# An antibody Fv against the cellobiose-specific PTS IIA component

The surface covered by this binder was largely helical, mixing charged and polar side chains with patches of nonpolar ones. It belonged to the cellobiose-specific IIA component of a bacterial phosphotransferase system (PTS). All structures and binding changes here were computed, with nothing measured in the lab.

Target: MEEENYTVAFQLITSAGTARSSALMAIEAAREFDFVGAENNMKEASEAICEAHRIQTEMLQQEAAGKPIVLNIILVHAQDHLTMAIETTKNAEEFIHIYKMLKKVTDKLGIENIVED

Starting Fv: VH: DVQLQESGPSLVKPSQTLSLTCSVTGDSDTFGFWSWIRKFPGNRLEYMGYVFNKYYGYYNPSLKSRISITRDTSKNQYYLDLNSVTTEDTATYYCANWNFDYWGQGTLVTVSA VL: DIVLTQSPATLSVTPGNSVSLSCRASQSVSSHLHWYQQKSHESPRLLIKAASVLVSGIPSRFSGSGSGTDFTLSINSVETEDFGMYFCQQDYSKLTTFGGGTKLEIK

Folding the sequences together gives this model.
């Protein structure tokens, strides 16, 4: 019982960490106009967030069924990681949009490295 | 309060693509899990799949070669496309949120020549 | 796929009497079993989630019990508005499945 709570928390942290790392890599790929790489990383981030949500939903269902999870600091920390992963993924989508717009502008102007000048 | 409304054609010819829209209003699910479910004549319910975001969703393996579920976040709309339909796809189609506590009213789609 | 078998297929009851509806899973679904009511020409309505948790706004005459493979929906003192179809649904597996339904009808 107590050991299962730590396992769930570590699973949440792992899934959230994967999601956040993938979202950051999507931004990095989009910065280089690698939009296929950005989309692949966003798919991985999204899948990891879905897995974390499934784990969280199971905990909520157990609590509603009268089998509450014993709250501990590691589980609270895991929830913080999930929230950060969700927000990082949302921000990454906005950055990808911005870099797609930038690519269109630089293509129309025939320039490549606007920052290096 | 969340409200869901299905829309689309009520009659589709065999071999065509069935396309439906789910419009969502009110408070929405924070994670954006939106499902499609259908009820056949004879009251059998079948889960079709869900969309999470534009990058990820899940499809019932029995439909995976024919189904696409997508979303337009700016319109708060969710779409079902089912390719190559037959008369066996005649059913009432529902959209629902991730834990199925909110359902649309359902739309009957008949597949007939 | 996890198969949910509901019994009986049809249950005739006089209003005021109590009934129990059965749902049996082909393998354990833990407490991930939910109950729905569907009246003619309406959408399904969630009654019980997680085997035993009554949804807000659902009359207290409805209750659920069970875990693993055997689940029961109970209706204490059936009212005329309770007639219709009842479905169980599991979301323990990635592929959600529904039972075949039990029709509750007036005797």
């Amino acid at each position: 019982m107590e050991e299962e709570n730590y396992t769930v928390a570590f699973q949440l942290i792992t899934s959230a960490g994967t999601a956040r790392s993938s979202a950051l890599m999507a931004i990095e790929a989009a910065r280089e106009f690698d939009f296929v790489g950005a989309e692949n990383n966003m798919k991985e981030a999204s899948e990891a967030i879905c897995e974390a949500h499934r784990i969280q939903t199971e905990m909520l269902q157990q609590e509603a069924a009268g089998k509450p999870i014993v709250l501990n600091i590691i589980l609270v920390h895991a929830q913080d990681h999930l929230t950060m992963a969700i927000e990082t993924t949302k921000n990454a989508e906005e950055f990808i949009h911005i870099y797609k717009m930038l690519k269109k502008v630089t293509d129309k102007l025939g320039i490549e490295n606007i920052v290096e000048d | 309060d969340v409200q869901l409304q299905e829309s689309g054609p009520s009659l589709v010819k065999p071999s065509q693509t069935l396309s439906l829209t789910c419009s969502v209003t009110g408070d929405s699910d924070t994670f954006g899990f939106w499902s499609w479910i259908r009820k056949f004549p004879g009251n059998r319910l079948e889960y079709m799949g869900y969309v999470f975001n534009k990058y990820y969703g899940y499809y019932n393996p029995s439909l995976k070669s024919r189904i696409s579920i997508t979303r337009d976040t700016s319109k708060n709309q969710y779409y079902l496309d089912l390719n190559s339909v037959t008369t066996e796809d005649t059913a009432t189609y529902y959209c629902a949120n991730w834990n199925f506590d909110y359902w649309g009213q359902g739309t009957l789609v008949t597949v007939s020549a | 796929d996890i198969v949910l078998t509901q019994s009986p297929a049809t249950l005739s009851v006089t209003p005021g009497n109590s009934v129990s509806l059965s749902c049996r899973a082909s393998q354990s679904v833990s407490s991930h079993l939910h109950w729905y009511q569907q009246k003619s020409h309406e959408s399904p309505r969630l009654l019980i989630k997680a085997a035993s948790v009554l949804v807000s706004g659902i009359p207290s005459r409805f209750s659920g019990s069970g875990s693993g493979t055997d689940f029961t929906l109970s209706i204490n003192s059936v009212e005329t508005e309770d007639f219709g179809m009842y479905f169980c649904q599991q979301d323990y597996s990635k592929l959600t499945t529904f039972g075949g339904g039990t029709k509750l009808e007036i005797k």

H: and L: mark the binder's heavy and light chains, and target residues have no prefix. Numbering runs sequentially along each chain rather than following an antibody scheme. Each step edited the incumbent, the best design so far, and was compared with it.

## CDR-H2 and the helix from E39 to H53

Consider H:F52L, which was predicted to worsen binding. The phenylalanine had rested against S46, I49 and C50, and the variant could not be placed reliably. Leucine is also hydrophobic, so this patch may need the breadth of a flat ring.

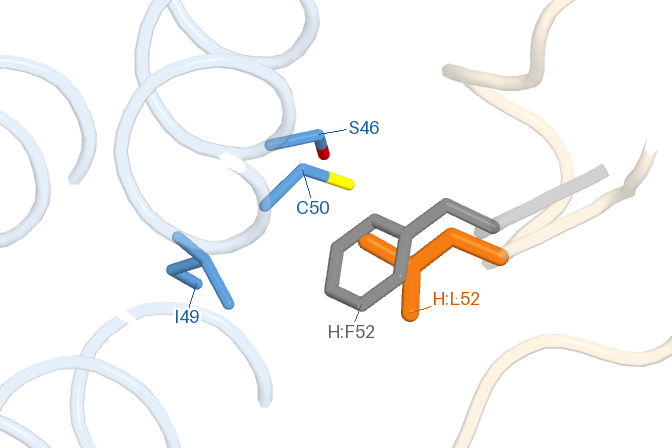
H:F52L beside S46, I49 and C50, with the old side chain gray, the new one orange and target residues blue. Only one of the repeated predictions is pictured each time, with dashes for its possible hydrogen bonds; the text counts only contacts that most of the models share.

The next edit modeled was H:Y55R, and it appeared to impair binding severely. The tyrosine had lain against E39, M42 and E93. Arginine might seem a natural partner for two glutamates, but no dependable pose emerged, suggesting that ring packing mattered more than charge.

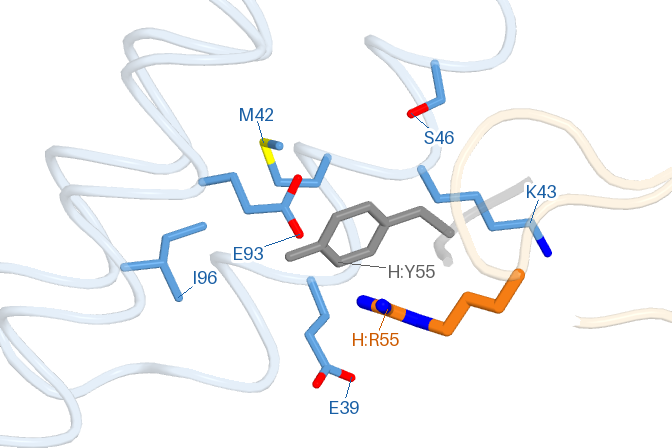
H:Y55R near E39, M42 and E93, with the variant laid onto the earlier pose.

With H:F31H + H:F33Y + H:Y55D + L:D91L, predicted engagement of the target waned. H:F31 had contacted H53 and I86, H:F33 had contacted C50 and H53, and L:D91 had only grazed Q61. The pose became uncertain. Aspartate at H:55 could repel the nearby glutamates, but no single edit could be blamed.

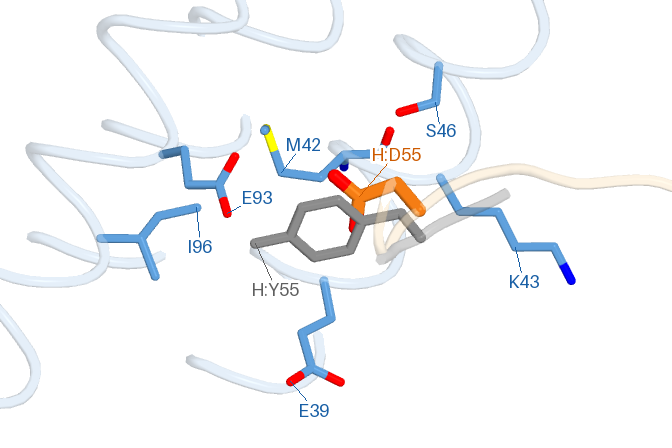
H:Y55D near E39, M42 and E93, with the variant superimposed on the earlier pose.

As for H:Y56V, the variant was predicted to bind far more loosely. The tyrosine had spanned S46, E47 and C50. Valine, short and branched, probably could not cover that stretch, and the binder's position was left unresolved.

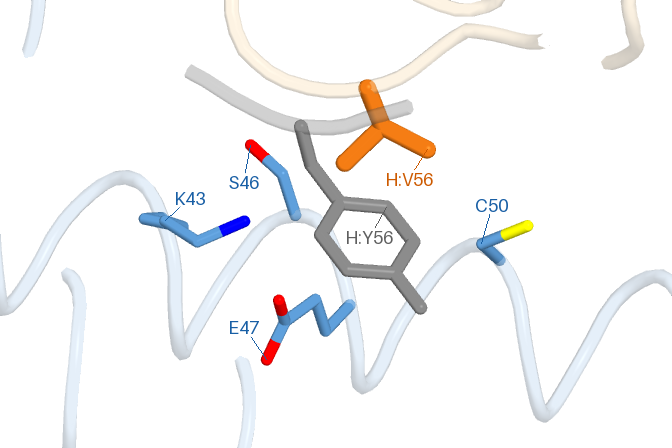
H:Y56V with K43, S46, E47 and C50.

Set against the incumbent, H:F52Y + H:Y55S + H:Y56N + L:A50H was far inferior in computed binding. It altered all three CDR-H2 rings discussed above and enlarged an alanine that had sat against Q61. No trustworthy pose remained. Losing two tyrosines was a plausible cause, though the edits were not separated.

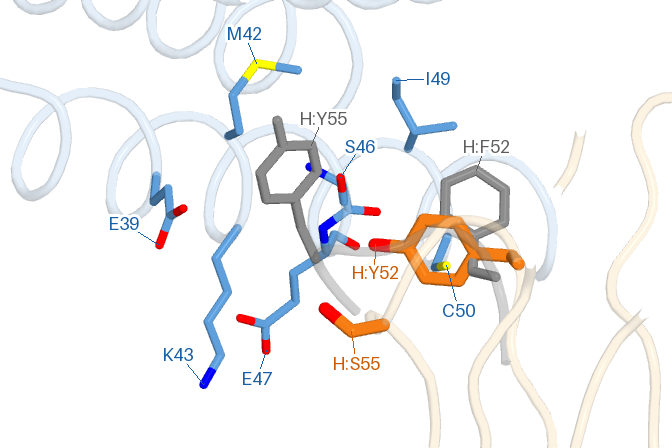
H:F52Y and H:Y55S along the target from E39 to C50, with the variant laid onto the earlier pose.

Consider H:Y56R, which greatly weakened predicted binding. Arginine had the length that valine lacked and could in principle pair with E47, yet it too gave no settled pose. Together, the two edits pointed to a need for the ring over S46, E47 and C50.

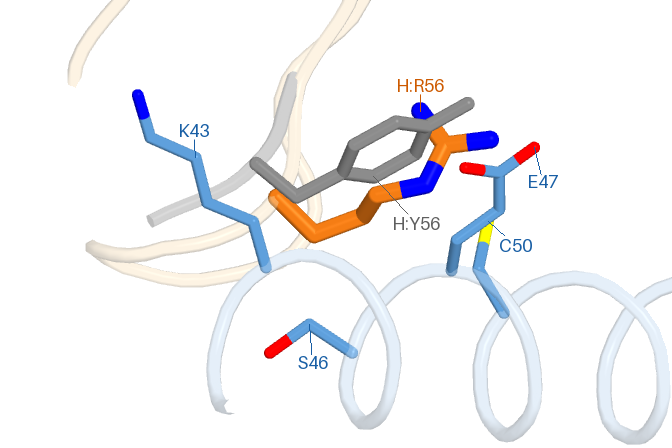
H:Y56R with K43, S46, E47 and C50.

## Around Q61, and across to M42

Modeling L:D91Q appeared to leave binding essentially unaffected. The aspartate had only brushed Q61, and the glutamine made no lasting contact, so the charge here seemed to contribute little. The incumbent stayed.

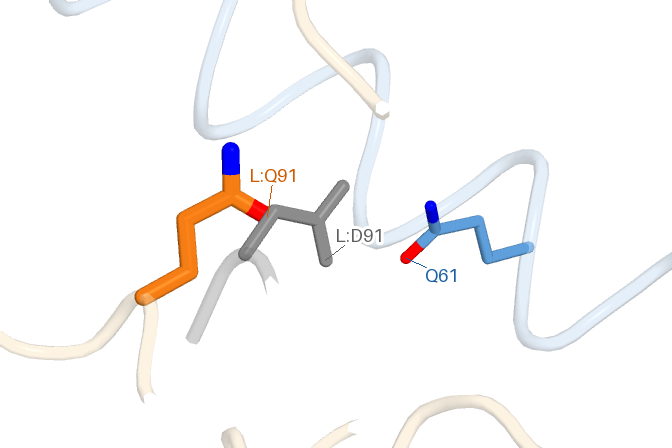
L:D91Q near Q61.

Predicted engagement by the H:Y55V variant fell sharply. The tyrosine's packing against E39, M42 and E93 gave way to an uncertain placement. Since neither a charged nor a small hydrophobic replacement had served, the aromatic ring was probably what this site required.

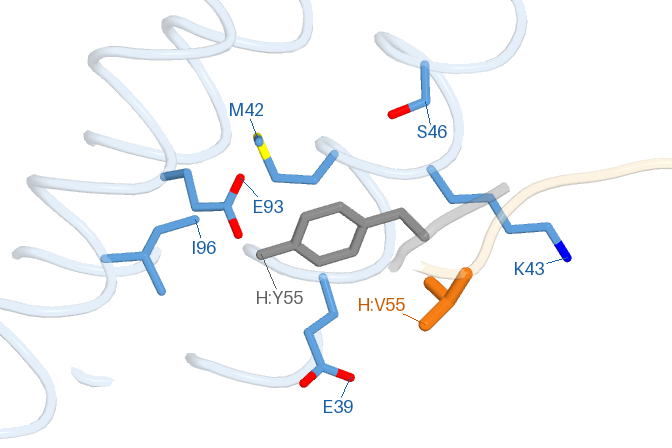
H:Y55V near E39, M42 and E93, with the variant overlaid on the earlier pose.

With L:H32M, the binder was predicted to hold the target more tightly, and this became the incumbent. The histidine had packed against E58 and hydrogen-bonded to Q61. Methionine packed against both, while L:S30 gained a hydrogen bond to Q62. A flexible nonpolar chain may fit well along the carbon stems of these polar residues, enough to repay the lost bond.

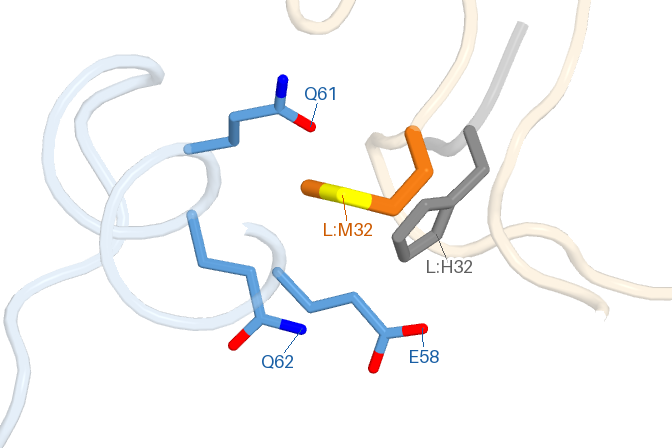
L:H32M with E58, Q61 and Q62.

Compared with the new incumbent, L:S31A was about equal in computed binding and was not kept. The serine had only skimmed A65 and K67, and alanine made no consistent contact. The hydroxyl was apparently dispensable.

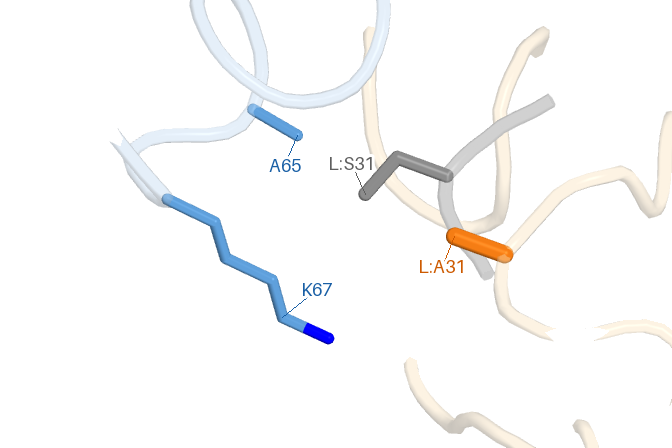
L:S31A near A65 and K67.

## The heavy-chain loops over C50 and H53

Consider H:Y50I + H:F52Y + H:Y55S + L:S31T, which was expected to worsen binding greatly. H:Y50 had leaned on C50, beside the patch covered by H:F52, whereas L:S31 was peripheral. The complex could not be modeled with confidence. The result fitted the earlier sensitivity of H:Y55 without isolating it.

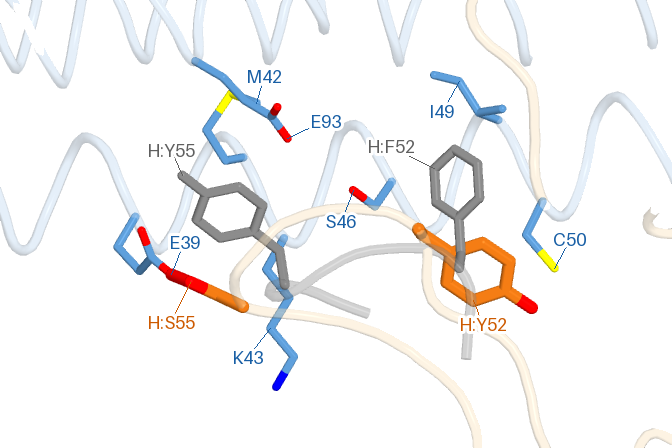
H:Y55S and H:F52Y with E39, M42, S46, I49, C50 and E93.

Next came H:T30E + H:N53H + H:W98Y + L:H34L, which badly impaired modeled binding. H:N53 had hydrogen-bonded to S46, and H:W98 had rested on H53 and T57. L:H34 had scarcely reached Q61, and H:T30 had no regular partner. With four edits and no reliable pose, the cause remained open.

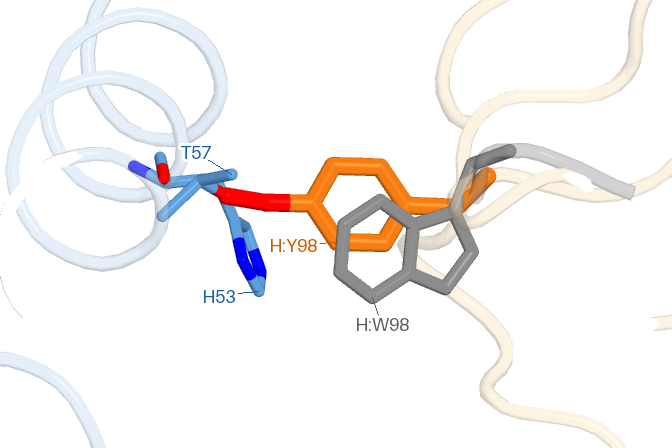
H:W98Y with H53 and T57.

Predicted engagement by the H:W98D variant persisted roughly unchanged, and the incumbent stayed. Aspartate gave up the tryptophan's packing on H53 and T57, keeping only a faint touch on H53. The L:S30 bond to Q62 and the L:M32 contact with Q61 also disappeared. The contacts did not explain this tolerance, but a large ring was evidently not essential here.

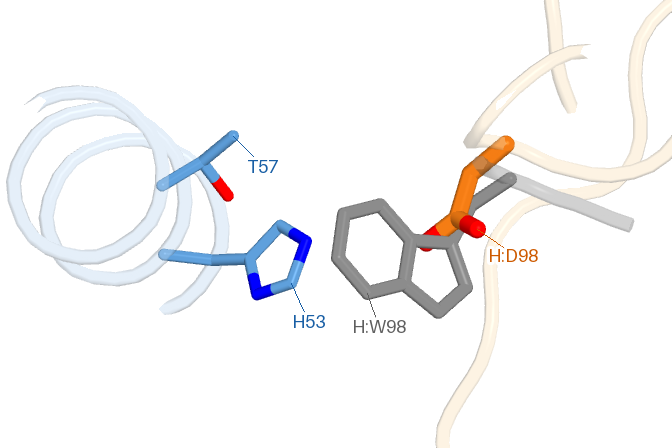
H:W98D with H53 and T57.

## From H53 to K67 and the rim

As for L:Y92K, it was predicted to tighten binding and was carried forward. The tyrosine had hardly met R54 and E58. Lysine lay against E58 and formed a salt bridge with it, while its backbone hydrogen-bonded to R54. A long, positive side chain likely suited this acidic spot better than a loosely placed ring.

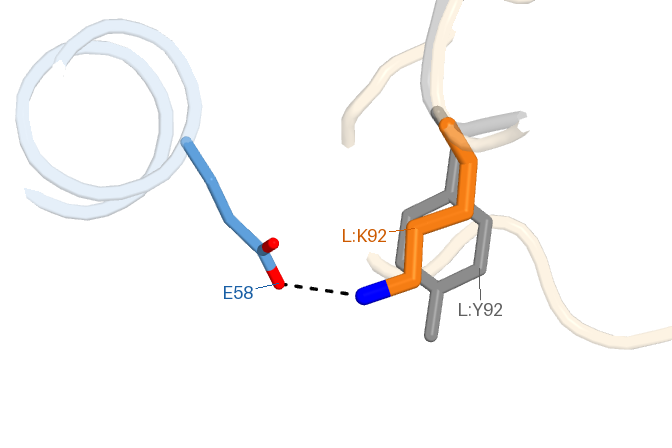
L:Y92K beside E58.

Against that incumbent, H:G32R + H:W98E + L:S31V + L:S93T proved superior in predicted binding, and all four edits were kept. Glutamate at H:98 replaced packing on H53 with a hydrogen bond to it. Valine at L:31 nestled against Q62, A65 and K67, where serine had only grazed A65. Positions H:32 and L:93 had no stable target contact before or after. The new bond and the added packing were the visible candidates for the gain, but neither was tested alone.

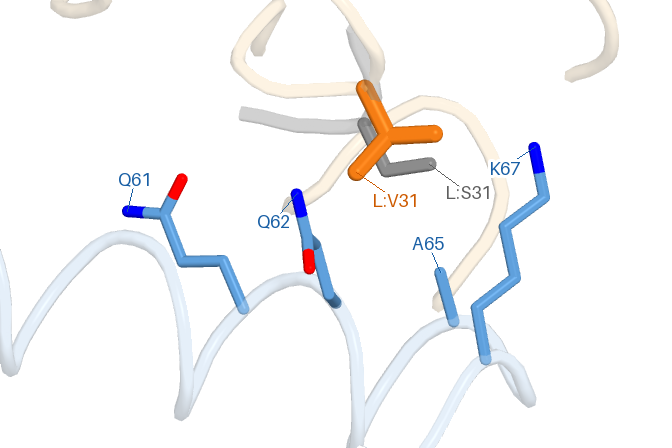
L:S31V with Q61, Q62, A65 and K67.

Consider H:T30E, which left predicted binding about where it was and was not adopted. Neither threonine nor glutamate held a contact with the target. This hinted that the same edit had not driven the loss in its earlier combination, although the background now differed.

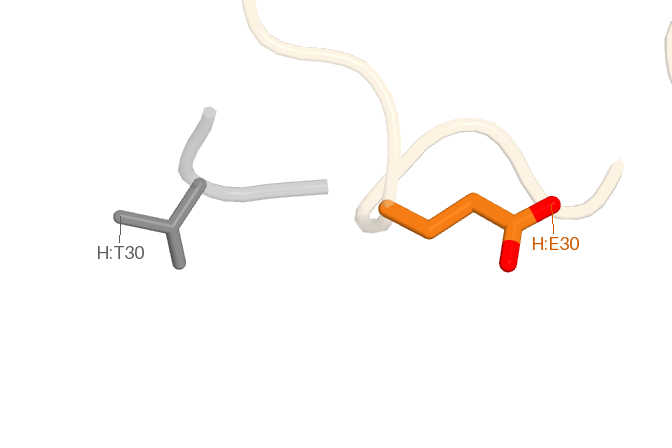
H:T30E, with the old binder laid onto the new pose and no target residue near enough to draw.

When H:T30G + L:S30K + L:V31I + L:S52V was modeled, binding appeared largely unaffected, so the incumbent stayed. Lysine at L:30 formed a salt bridge with E58, which serine had only brushed. Isoleucine at L:31 kept Q62 but traded A65 and K67 for Q61. L:V52 and L:V53 settled against A65, H:Y50 gained contact with C50, and H:30 remained out of contact. These additions brought no clear net benefit, perhaps because E58 already had a lysine partner.

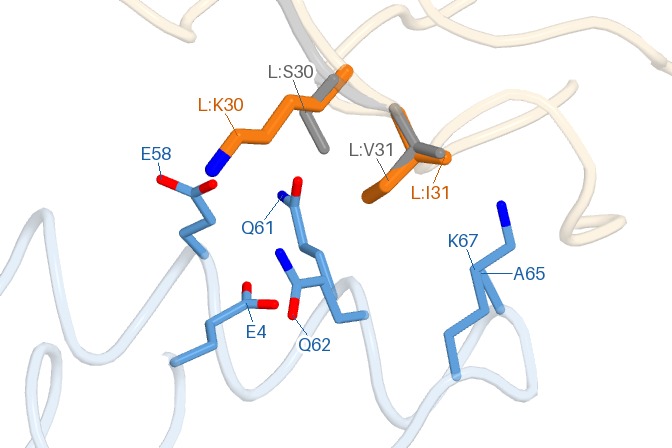
L:V31I and L:S30K near E58, Q61, Q62, A65 and K67.

## The whole interface

The best design carried H:G32R + H:W98E + L:S31V + L:H32M + L:Y92K + L:S93T. It was predicted to bind far better than the starting Fv, with a confidently modeled interface.

Final Fv: VH: DVQLQESGPSLVKPSQTLSLTCSVTGDSDTFRFWSWIRKFPGNRLEYMGYVFNKYYGYYNPSLKSRISITRDTSKNQYYLDLNSVTTEDTATYYCANENFDYWGQGTLVTVSA VL: DIVLTQSPATLSVTPGNSVSLSCRASQSVSVMLHWYQQKSHESPRLLIKAASVLVSGIPSRFSGSGSGTDFTLSINSVETEDFGMYFCQQDKTKLTTFGGGTKLEIK

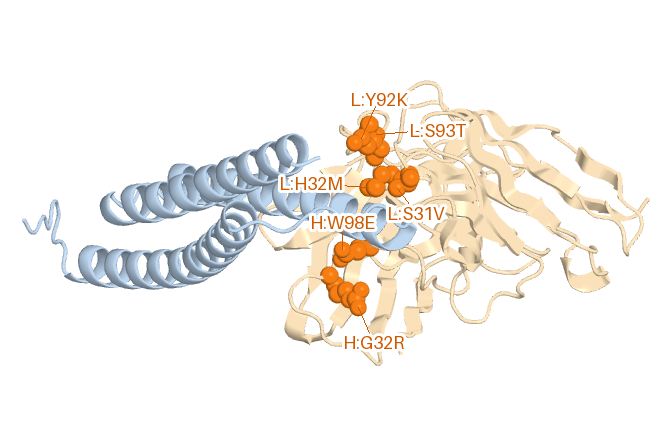
The final complex, with the target pale blue, the binder pale orange and side chains that differ from the start as orange spheres.

The predictions favored an aromatic core in CDR-H2: H:F52 over S46, I49 and C50, H:Y55 over E39, M42, K43 and E93, and H:Y56 over K43, S46, E47 and C50. Around it, H:F31 and H:F33 added packing, H:N53 hydrogen-bonded to S46, and H:K54 paired with E93, though none of these was tested singly.

Farther along the helix, they favored a flexible nonpolar methionine at L:32 against E58 and Q61, and a lysine at L:92 to pair with E58. Glutamate at H:98 and valine at L:31 were supported only as part of a group. The final model also showed L:D91 hydrogen-bonded to Q61 and L:K94 paired with E47.

Above all, the predictions argued against replacing the CDR-H2 rings with aliphatic or charged side chains, even where a nearby glutamate seemed to invite an arginine. They also gave little reason to edit the noncontacting H:30 or to keep adding contacts at the rim.